# Redesigning a minibinder against SET and MYND domain-containing protein 4

The target was SET and MYND domain-containing protein 4 from snakes (Serpentes).

Target sequence, possibly a single domain: MARIAALIIFFLSQCPDQSLELLQKCRLDAERFLSPAHLRMGEIEDHLARAYAAMGRWQEAAGHLRRSIQAVEAHFGPSSIEAGQELFKLAQVLFNGRVASGALQAVQRAEAVLSVHLGTQNVQLQELREMRACLEGLLRTSPAAPAQLL

Starting minibinder: MTKEEWREPFRALEEEFEEVENNGSPDERRYFIAIAKDMLDYLSTQPDTEESRELRRFFRRALRRLLR

Folding the sequences together gives this model.
């Protein structure tokens, strides 16, 4: 699970802004040696996303999750359960951030991947269905919402 | 009791170091060296607690072994 980044989060209670700053420095230093597709880069990005989400900074969290997904897909494959679980996190972050069309896209991708691996009564799939219903309702009633694909 | 709360993350860190030391590519070793230095710099500005002393000992040991 969480390695160096988890220990940085453990110290978060003393100086939350310093802990985030350290995670960002660690990411910058790691990218000197690791490609964006390396699993260790993906793990750092995942921890940064978690830190931003805990602060309610949804857009930053989503950006880091997309980079984490890139690494996870490169290592495990785009149809892997690991990719599906990262996509689930992205859906939650975008949903909480009220980015409705992005959240719906993430929900649809997460459902497509996880439904291959998980039973129909799985809690994650149930949550995805609930988010989908909510998002589809919101997008139907939004009179001036831009119809942006991607 | 604070030792109990961080023991799992610390054990995971020790496992990462072992993976890097035993099976890591040259780039993965350079990655760990860079991060260990960042952590030691950070810890030098933090209160002197049992946890910070244990982390400093760990990262100094890790650097000594990786830079041999």
């Amino acid at each position: 699970m969480a390695r160096i980044a988890a220990l940085i989060i453990f110290f978060l209670s003393q100086c939350p802004d310093q802990s985030l700053e350290l995670l960002q420095k660690c990411r910058l230093d790691a990218e000197r040696f690791l490609s964006p597709a390396h699993l260790r880069m993906g793990e750092i990005e995942d921890h940064l996303a978690r830190a931003y989400a805990a602060m309610g900074r949804w857009q930053e969290a989503a950006g880091h999750l997309r980079r984490s997904i890139q690494a996870v897909e490169a290592h495990f494959g785009p149809s892997s359960i690991e990719a599906g679980q990262e996509l689930f996190k992205l859906a939650q972050v975008l949903f909480n951030g009220r980015v409705a069309s992005g959240a719906l896209q993430a929900v649809q991708r997460a459902e497509a991947v996880l439904s291959v691996h998980l039973g129909t009564q799985n809690v994650q799939l149930q949550e995805l269905r609930e988010m989908r219903a909510c998002l589809e309702g919101l997008l139907r009633t939004s009179p001036a919402a831009p119809a942006q694909l991607l | 009791m604070t030792k109990e709360e961080w023991r799992e993350p610390f054990r995971a860190l020790e496992e990462e170091f072992e993976e890097v030391e035993n099976n890591g590519s040259p780039d993965e070793r350079r990655y760990f060296i860079a991060i260990a230095k960042d952590m030691l710099d950070y810890l030098s500005t933090q209160p002197d607690t049992e946890e910070s002393r244990e982390l400093r000992r760990f990262f100094r040991r890790a650097l000594r072994r990786l830079l041999r």

All structures here were computed, and every effect on binding was predicted by scoring the modelled interface rather than measured in an experiment.

Round 1. Threonine in place of the binder's Asp38, in helix 2, was predicted to be advantageous. Aspartate had formed a salt bridge with target Lys25 but sat close to the like charge of target Asp29. Threonine hydrogen-bonded to Asp29 instead, suggesting that relief from repulsion outweighed the lost bridge. The pose also shifted, bringing binder Met1 and Glu5 against target Phe10. This design became the template for further replacements.

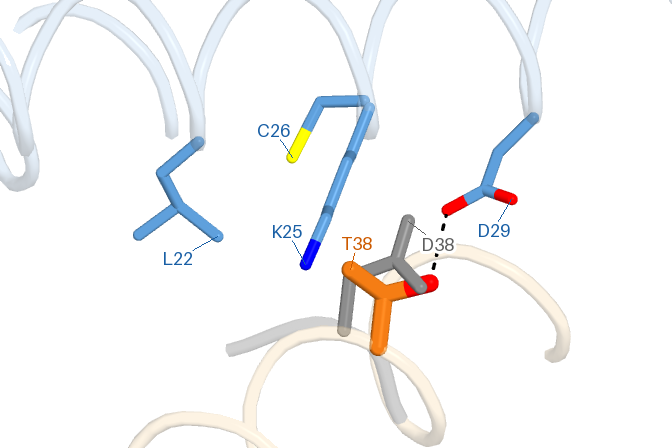
Threonine (orange) in place of binder Asp38 (gray), with target Leu22, Lys25, Cys26 and Asp29 in blue. In every panel, a dashed line is a polar contact in that particular model; the text goes by what most predictions agree on, which may be fewer bonds.

Round 2. Valine in place of Arg30, in binder helix 2, was far inferior to the template by the score. Arginine had rested against target Phe33, whereas the variant could not be placed reliably on the target. Short, beta-branched valine may have offered too little reach or suited the helix poorly.

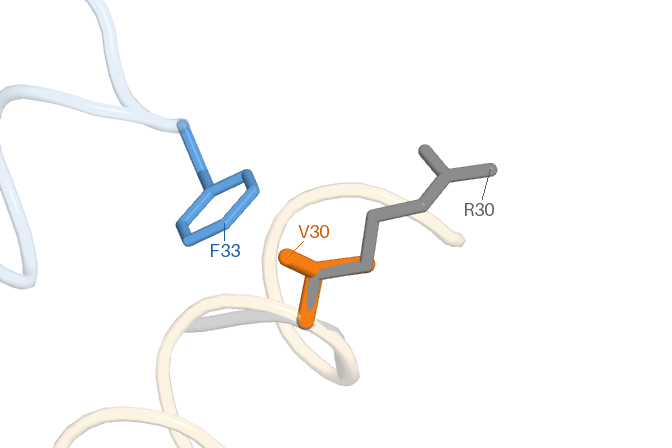
Valine in place of Arg30, overlaid on the earlier pose beside target Phe33.

Round 3. Glutamate in place of Asp27 and phenylalanine in place of Thr38, both in binder helix 2, were predicted to be severely damaging. The old residues had contacted target Phe33 and Asp29, respectively, and no convincing pose emerged for the new pair. Phenylalanine cannot supply threonine's side-chain hydrogen bond, although either replacement could have been responsible.

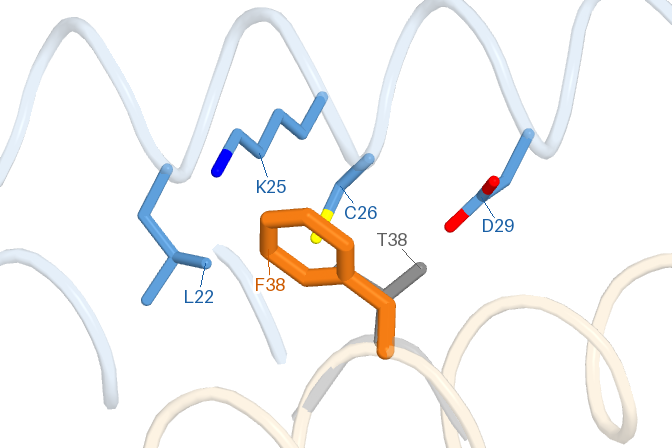
Phenylalanine in place of Thr38, overlaid on the earlier pose near target Lys25 and Asp29.

Round 4. Methionine in place of Tyr31 in binder helix 2, with asparagine in place of Phe59 in helix 3, was predicted to be tolerated, scoring about level with the template. Methionine kept tyrosine's contacts with target Ala30, Phe33 and Leu34 and exchanged target Arg40 for Met1. Asparagine gave up phenylalanine's packing against target Ile4, and binder Glu28 lost its hydrogen bond to target His38. Flexible methionine may have preserved enough nonpolar contact, but neither replacement was carried forward.

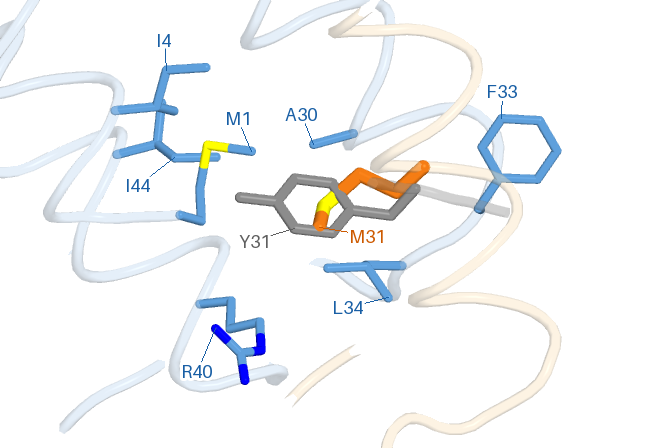
Methionine in place of Tyr31, among target Met1, Ala30, Phe33, Leu34 and Arg40.

Round 5. With arginine in place of Ala34 in helix 2, the binder was far inferior by the score. Alanine had sat against target Asp29, so a positive charge might have seemed a good match, yet the variant's placement was uncertain. There may have been room only for a small side chain.

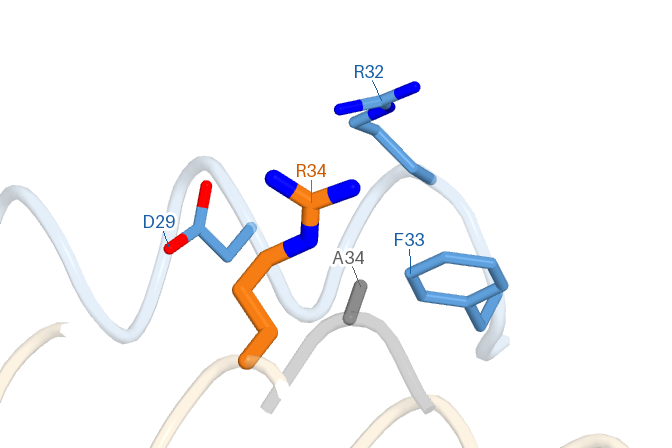
Arginine in place of Ala34, with target Asp29, Arg32 and Phe33.

Round 6. Glutamine in place of Arg30, in binder helix 2, was superior by the score and gave the new template. Like arginine, it lay against target Phe33, while binder Asp27 lost contact with that ring, so the contacts did not explain the gain. Perhaps glutamine shed an unhelpful charge while keeping the reach and helical preference that valine lacked.

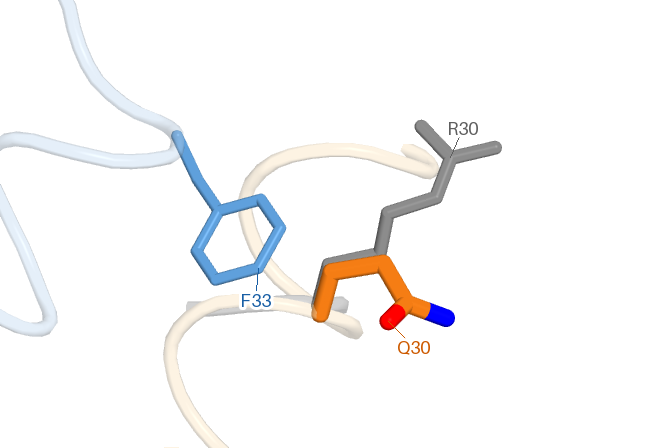
Glutamine in place of Arg30, beside target Phe33.

Round 7. Tyrosine in place of Met39, in binder helix 2, was predicted to be highly damaging. Methionine had nestled among target Ile4, Ile8 and Leu22, and with tyrosine the model found no dependable arrangement. That hydrophobic patch probably accommodated a flexible chain better than a rigid ring with a polar tip.

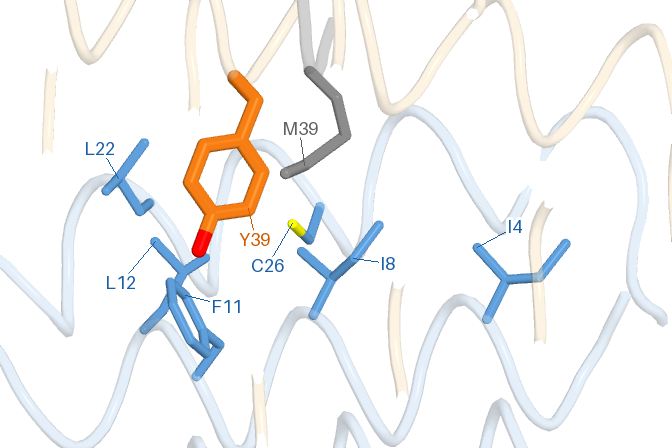
Tyrosine in place of Met39, among target Ile4, Ile8 and Leu22.

Round 8. Leucine in place of Pro9, in binder helix 1, was inferior by the score. Both residues touched target Leu7 and Phe10, but the surroundings changed. Binder Trp6 and Glu16 lost their packing with target Phe11 and Arg3, respectively, while binder Asp27 and Phe32 reached target Phe33 and Ile4. The larger side chain may have changed how helix 1 settled.

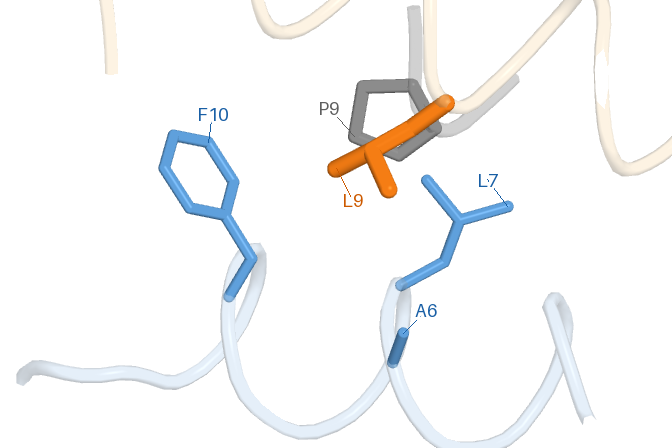
Leucine in place of Pro9, with target Ala6, Leu7 and Phe10.

Round 9. Valine in place of Met1 at the binder's N-terminus, combined with leucine in place of Gln30 in helix 2, was predicted to be very damaging. Position 1 still met target Phe10, and position 30 still met target Phe33. The contacts neither explained the drop nor singled out either replacement.

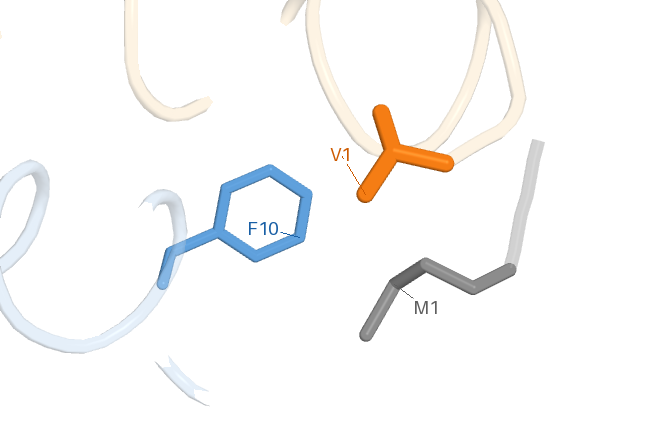
Valine in place of binder Met1 near target Phe10, with the old binder overlaid on the new pose.

Round 10. Phenylalanine in place of Tyr31, in binder helix 2, proved far inferior by the score. The ring retained its contacts with target Ala30, Leu34 and Arg40 and added Asp29 and Ile44. Elsewhere, binder Leu13 and Met39 gave way to Glu16 and Phe32 at target Ile4, and binder Trp6 left target Phe11. Since methionine had been tolerated in round 4, this rearrangement seemed a likelier cause than a strict need for tyrosine's hydroxyl.

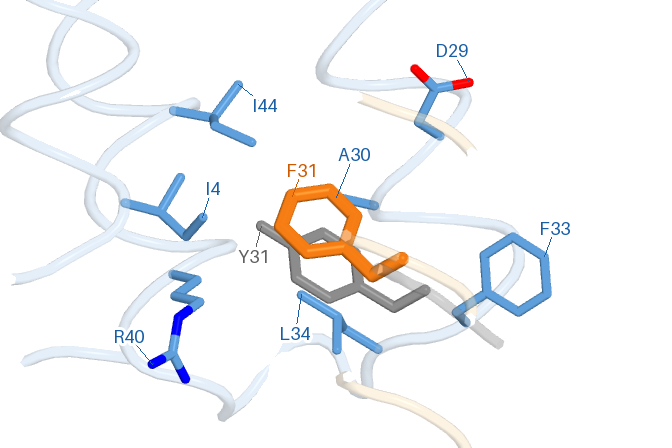
Phenylalanine in place of Tyr31, among target Asp29, Ala30, Leu34, Arg40 and Ile44.

Round 11. Lysine in place of Leu13 and tyrosine in place of Glu16, both in binder helix 1, were predicted to be severely damaging. Leucine had covered target Ile4 and Leu7, while glutamate had touched target Met1 and Arg3 and formed a salt bridge with Arg40. No trustworthy pose remained. Putting a charge on a nonpolar patch, removing the bridge, or both could have accounted for this.

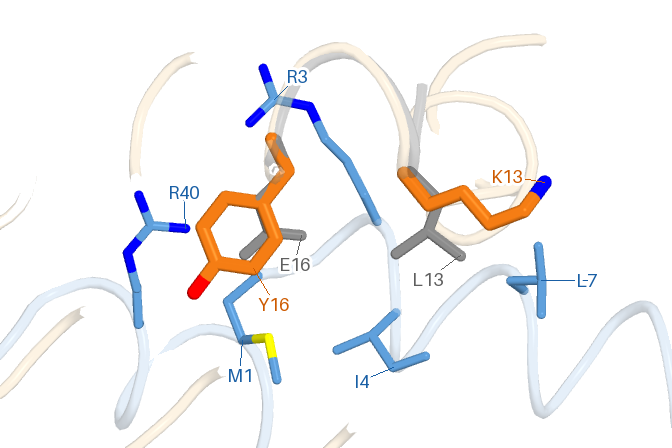
Lysine in place of Leu13 and tyrosine in place of Glu16, overlaid on the earlier pose near target Arg3, Ile4, Leu7 and Arg40.

Round 12. Glutamine in place of Ile35, in binder helix 2, left the design far inferior by the score. Isoleucine had pressed against target Ile4, Cys26 and Asp29. Glutamine kept the first two contacts and hydrogen-bonded to Asp29 and the Cys26 backbone, but losses elsewhere included the salt bridge from binder Glu28 to target Arg40. The new bonds apparently did not repay the cost of placing a polar group here.

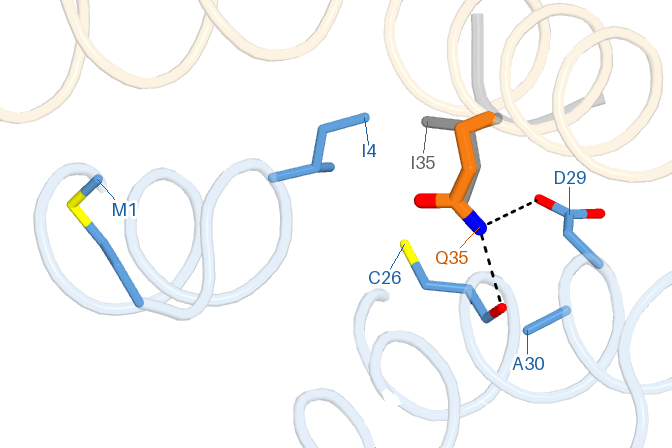
Glutamine in place of Ile35, with target Ile4, Cys26 and Asp29.

Round 13. Phenylalanine in place of the same Ile35 was predicted to be damaging, though less so than glutamine. The ring held on to target Ile4 and Cys26 and reached Ile8 instead of Asp29. Binder Met39 lost target Ile4, and helix 1 lost contacts with target Arg3 and Phe10. Shape thus seemed to matter as well as hydrophobicity.

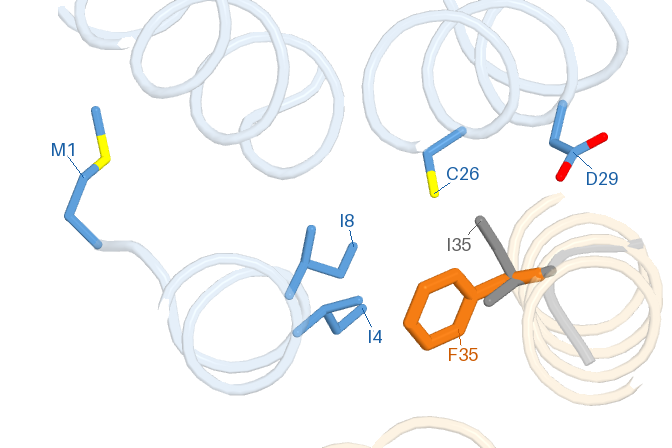
Phenylalanine in place of Ile35, with target Ile4, Ile8 and Cys26.

Round 14. Leucine in place of Pro9, now paired with methionine in place of Leu43 in binder helix 2, was far inferior by the score. At position 9, leucine kept target Leu7 but traded Phe10 for Ile8 and Phe11. Binder Leu43 had leaned on target Phe11, whereas methionine only grazed target Leu12. As Leu9 alone had cost less, methionine probably added to the harm, at least in this combination.

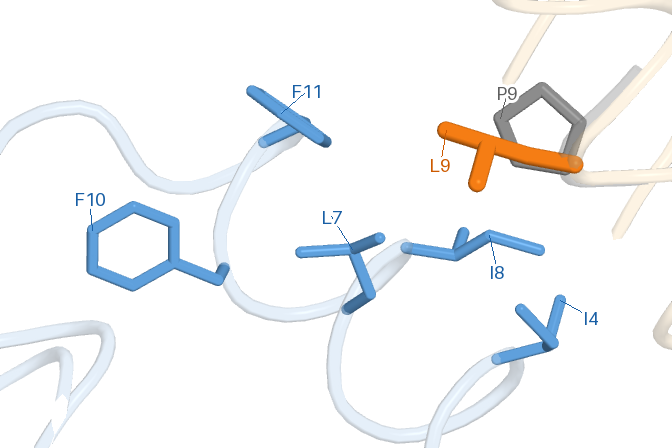
Leucine in place of Pro9, among target Leu7, Ile8, Phe10 and Phe11.

Round 15. Valine in place of Thr38 in binder helix 2, together with glutamine in place of Glu51 in helix 3, was predicted to be highly damaging. Threonine had touched target Lys25 and hydrogen-bonded to Asp29, while glutamate had merely brushed target Phe11. The variant could not be positioned with confidence. Valine resembles threonine but lacks its hydroxyl, making the lost bond a plausible cause, though one not tested alone.

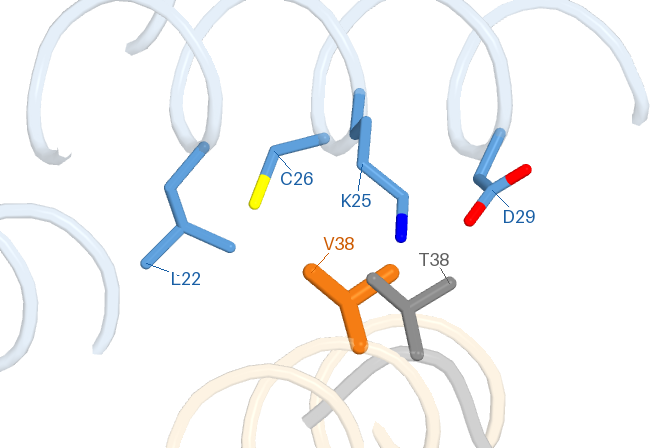
Valine in place of Thr38, overlaid on the earlier pose near target Lys25 and Asp29.

Round 16. Aspartate in place of both Pro9 and Thr38 made the binder far inferior by the score. Asp9 abandoned proline's contacts with target Leu7 and Phe10 and scarcely reached Ile8. Asp38 recovered the salt bridge to target Lys25 but again faced the negative target Asp29, and the pose moved. Either new charge could have been a poor match for its surroundings.

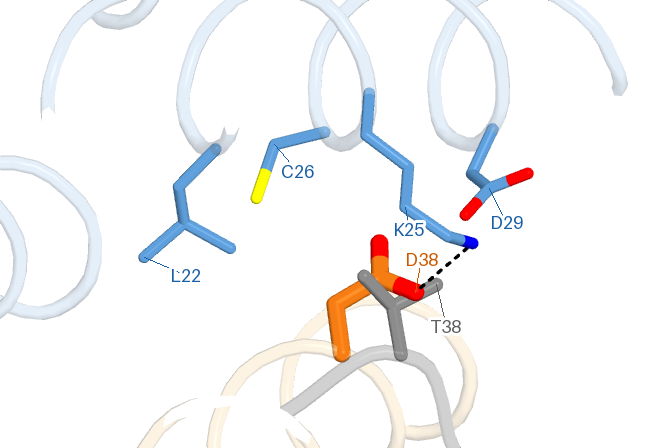
Aspartate in place of Thr38, with target Lys25, Cys26 and Asp29.

Round 17. Phenylalanine in place of Leu55, in binder helix 3, was predicted to be damaging. Leucine had lain against target Leu7 and Phe11, but the ring met Ile8 and Leu12 instead. Binder Trp6, Ala12 and Leu13 parted from target Phe11, Arg3 and Leu7, respectively, suggesting that the added bulk disturbed helix 1.

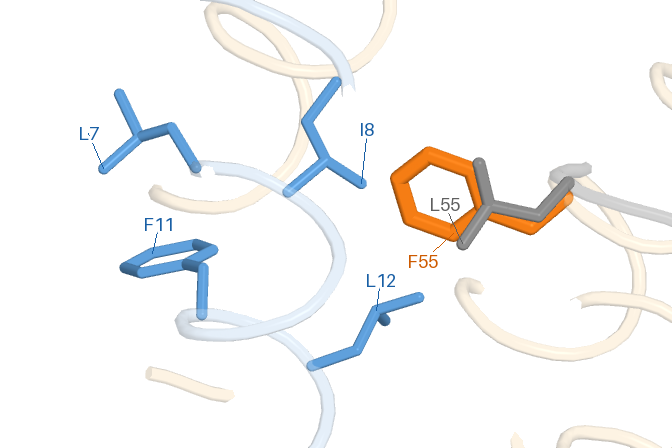
Phenylalanine in place of Leu55, with target Leu7, Ile8, Phe11 and Leu12.

Round 18. Arginine in place of Gln46, in the loop after binder helix 2, was far inferior by the score. It turned a glancing contact with target Gln18 into a hydrogen bond, but binder Tyr42 lost its own bond to that residue. Binder Met39 and Leu43 also came away from target Ile4 and Phe11, respectively, so the new bond may have come at the expense of more valuable packing.

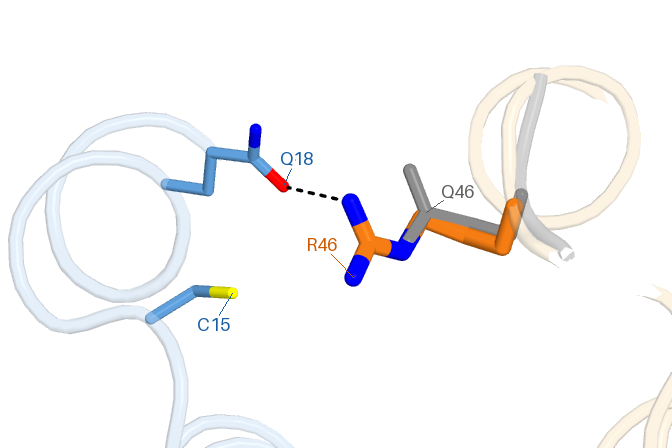
Arginine in place of Gln46, near target Cys15 and Gln18.

Round 19. Aspartate in place of Glu16 in binder helix 1 and phenylalanine in place of Tyr42 in helix 2 were predicted to be advantageous, and both were kept. Aspartate preserved glutamate's contacts, including the salt bridge to target Arg40, and added a hydrogen bond to the backbone of target Met1. Phenylalanine retained target Leu12 and Leu22 and also packed against Phe11 and Gln18, while binder Gln46 took over tyrosine's hydrogen bond to target Gln18. Either replacement, or both, could have supplied the gain.

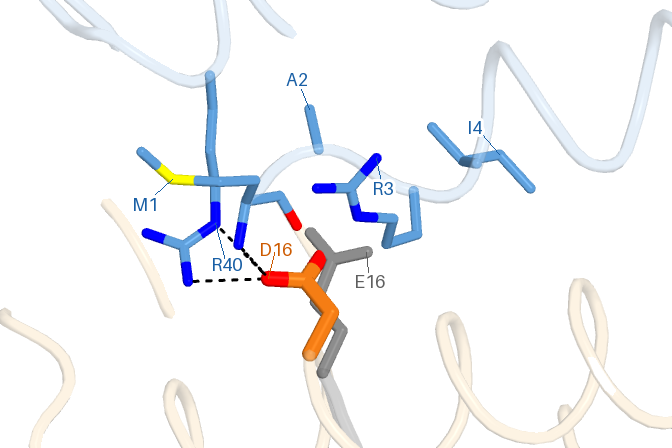
Aspartate in place of Glu16, with target Met1, Arg3 and Arg40.

The best design came from round 19 and carried Asp16, Gln30, Thr38 and Phe42. It was far superior to the starting binder by the score, and its interface was predicted with confidence.

Final sequence: MTKEEWREPFRALEEDFEEVENNGSPDERQYFIAIAKTMLDFLSTQPDTEESRELRRFFRRALRRLLR

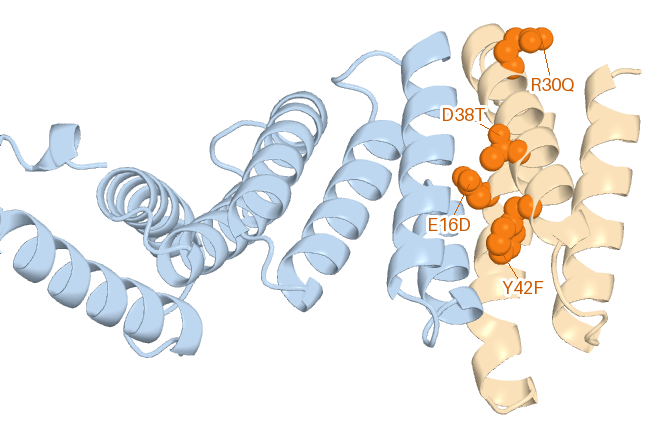
The final complex, with the target in pale blue, the binder in pale orange and the side chains that differ from the start as orange spheres.

Overall, the predictions favored closely fitted nonpolar side chains over the target surface formed by Ile4, Leu7, Ile8, Phe10, Phe11, Leu12 and Leu22. Binder Trp6, Pro9, Leu13, Ile35, Met39, Phe42, Leu43 and Leu55 covered this region. At a second patch, around target Ala30, Phe33 and Leu34, the favored binder residues were glutamine at 30 and tyrosine at 31, where methionine was also tolerated as part of a pair.

Among the target's charged residues, the predictions favored acidic side chains at binder positions 16 and 28 opposite Arg40. Opposite target Asp29, they favored a small, neutral hydrogen-bond donor at 38 and a small residue at 34.

The predictions argued against aromatic rings at binder positions 35, 39 and 55, leucine at 9, valine at 30, phenylalanine at 31, glutamine at 35, and arginine at 34 or 46. New hydrogen bonds alone were a poor guide, since the variants in rounds 12 and 18 made them, lost established packing and were predicted to bind much less well.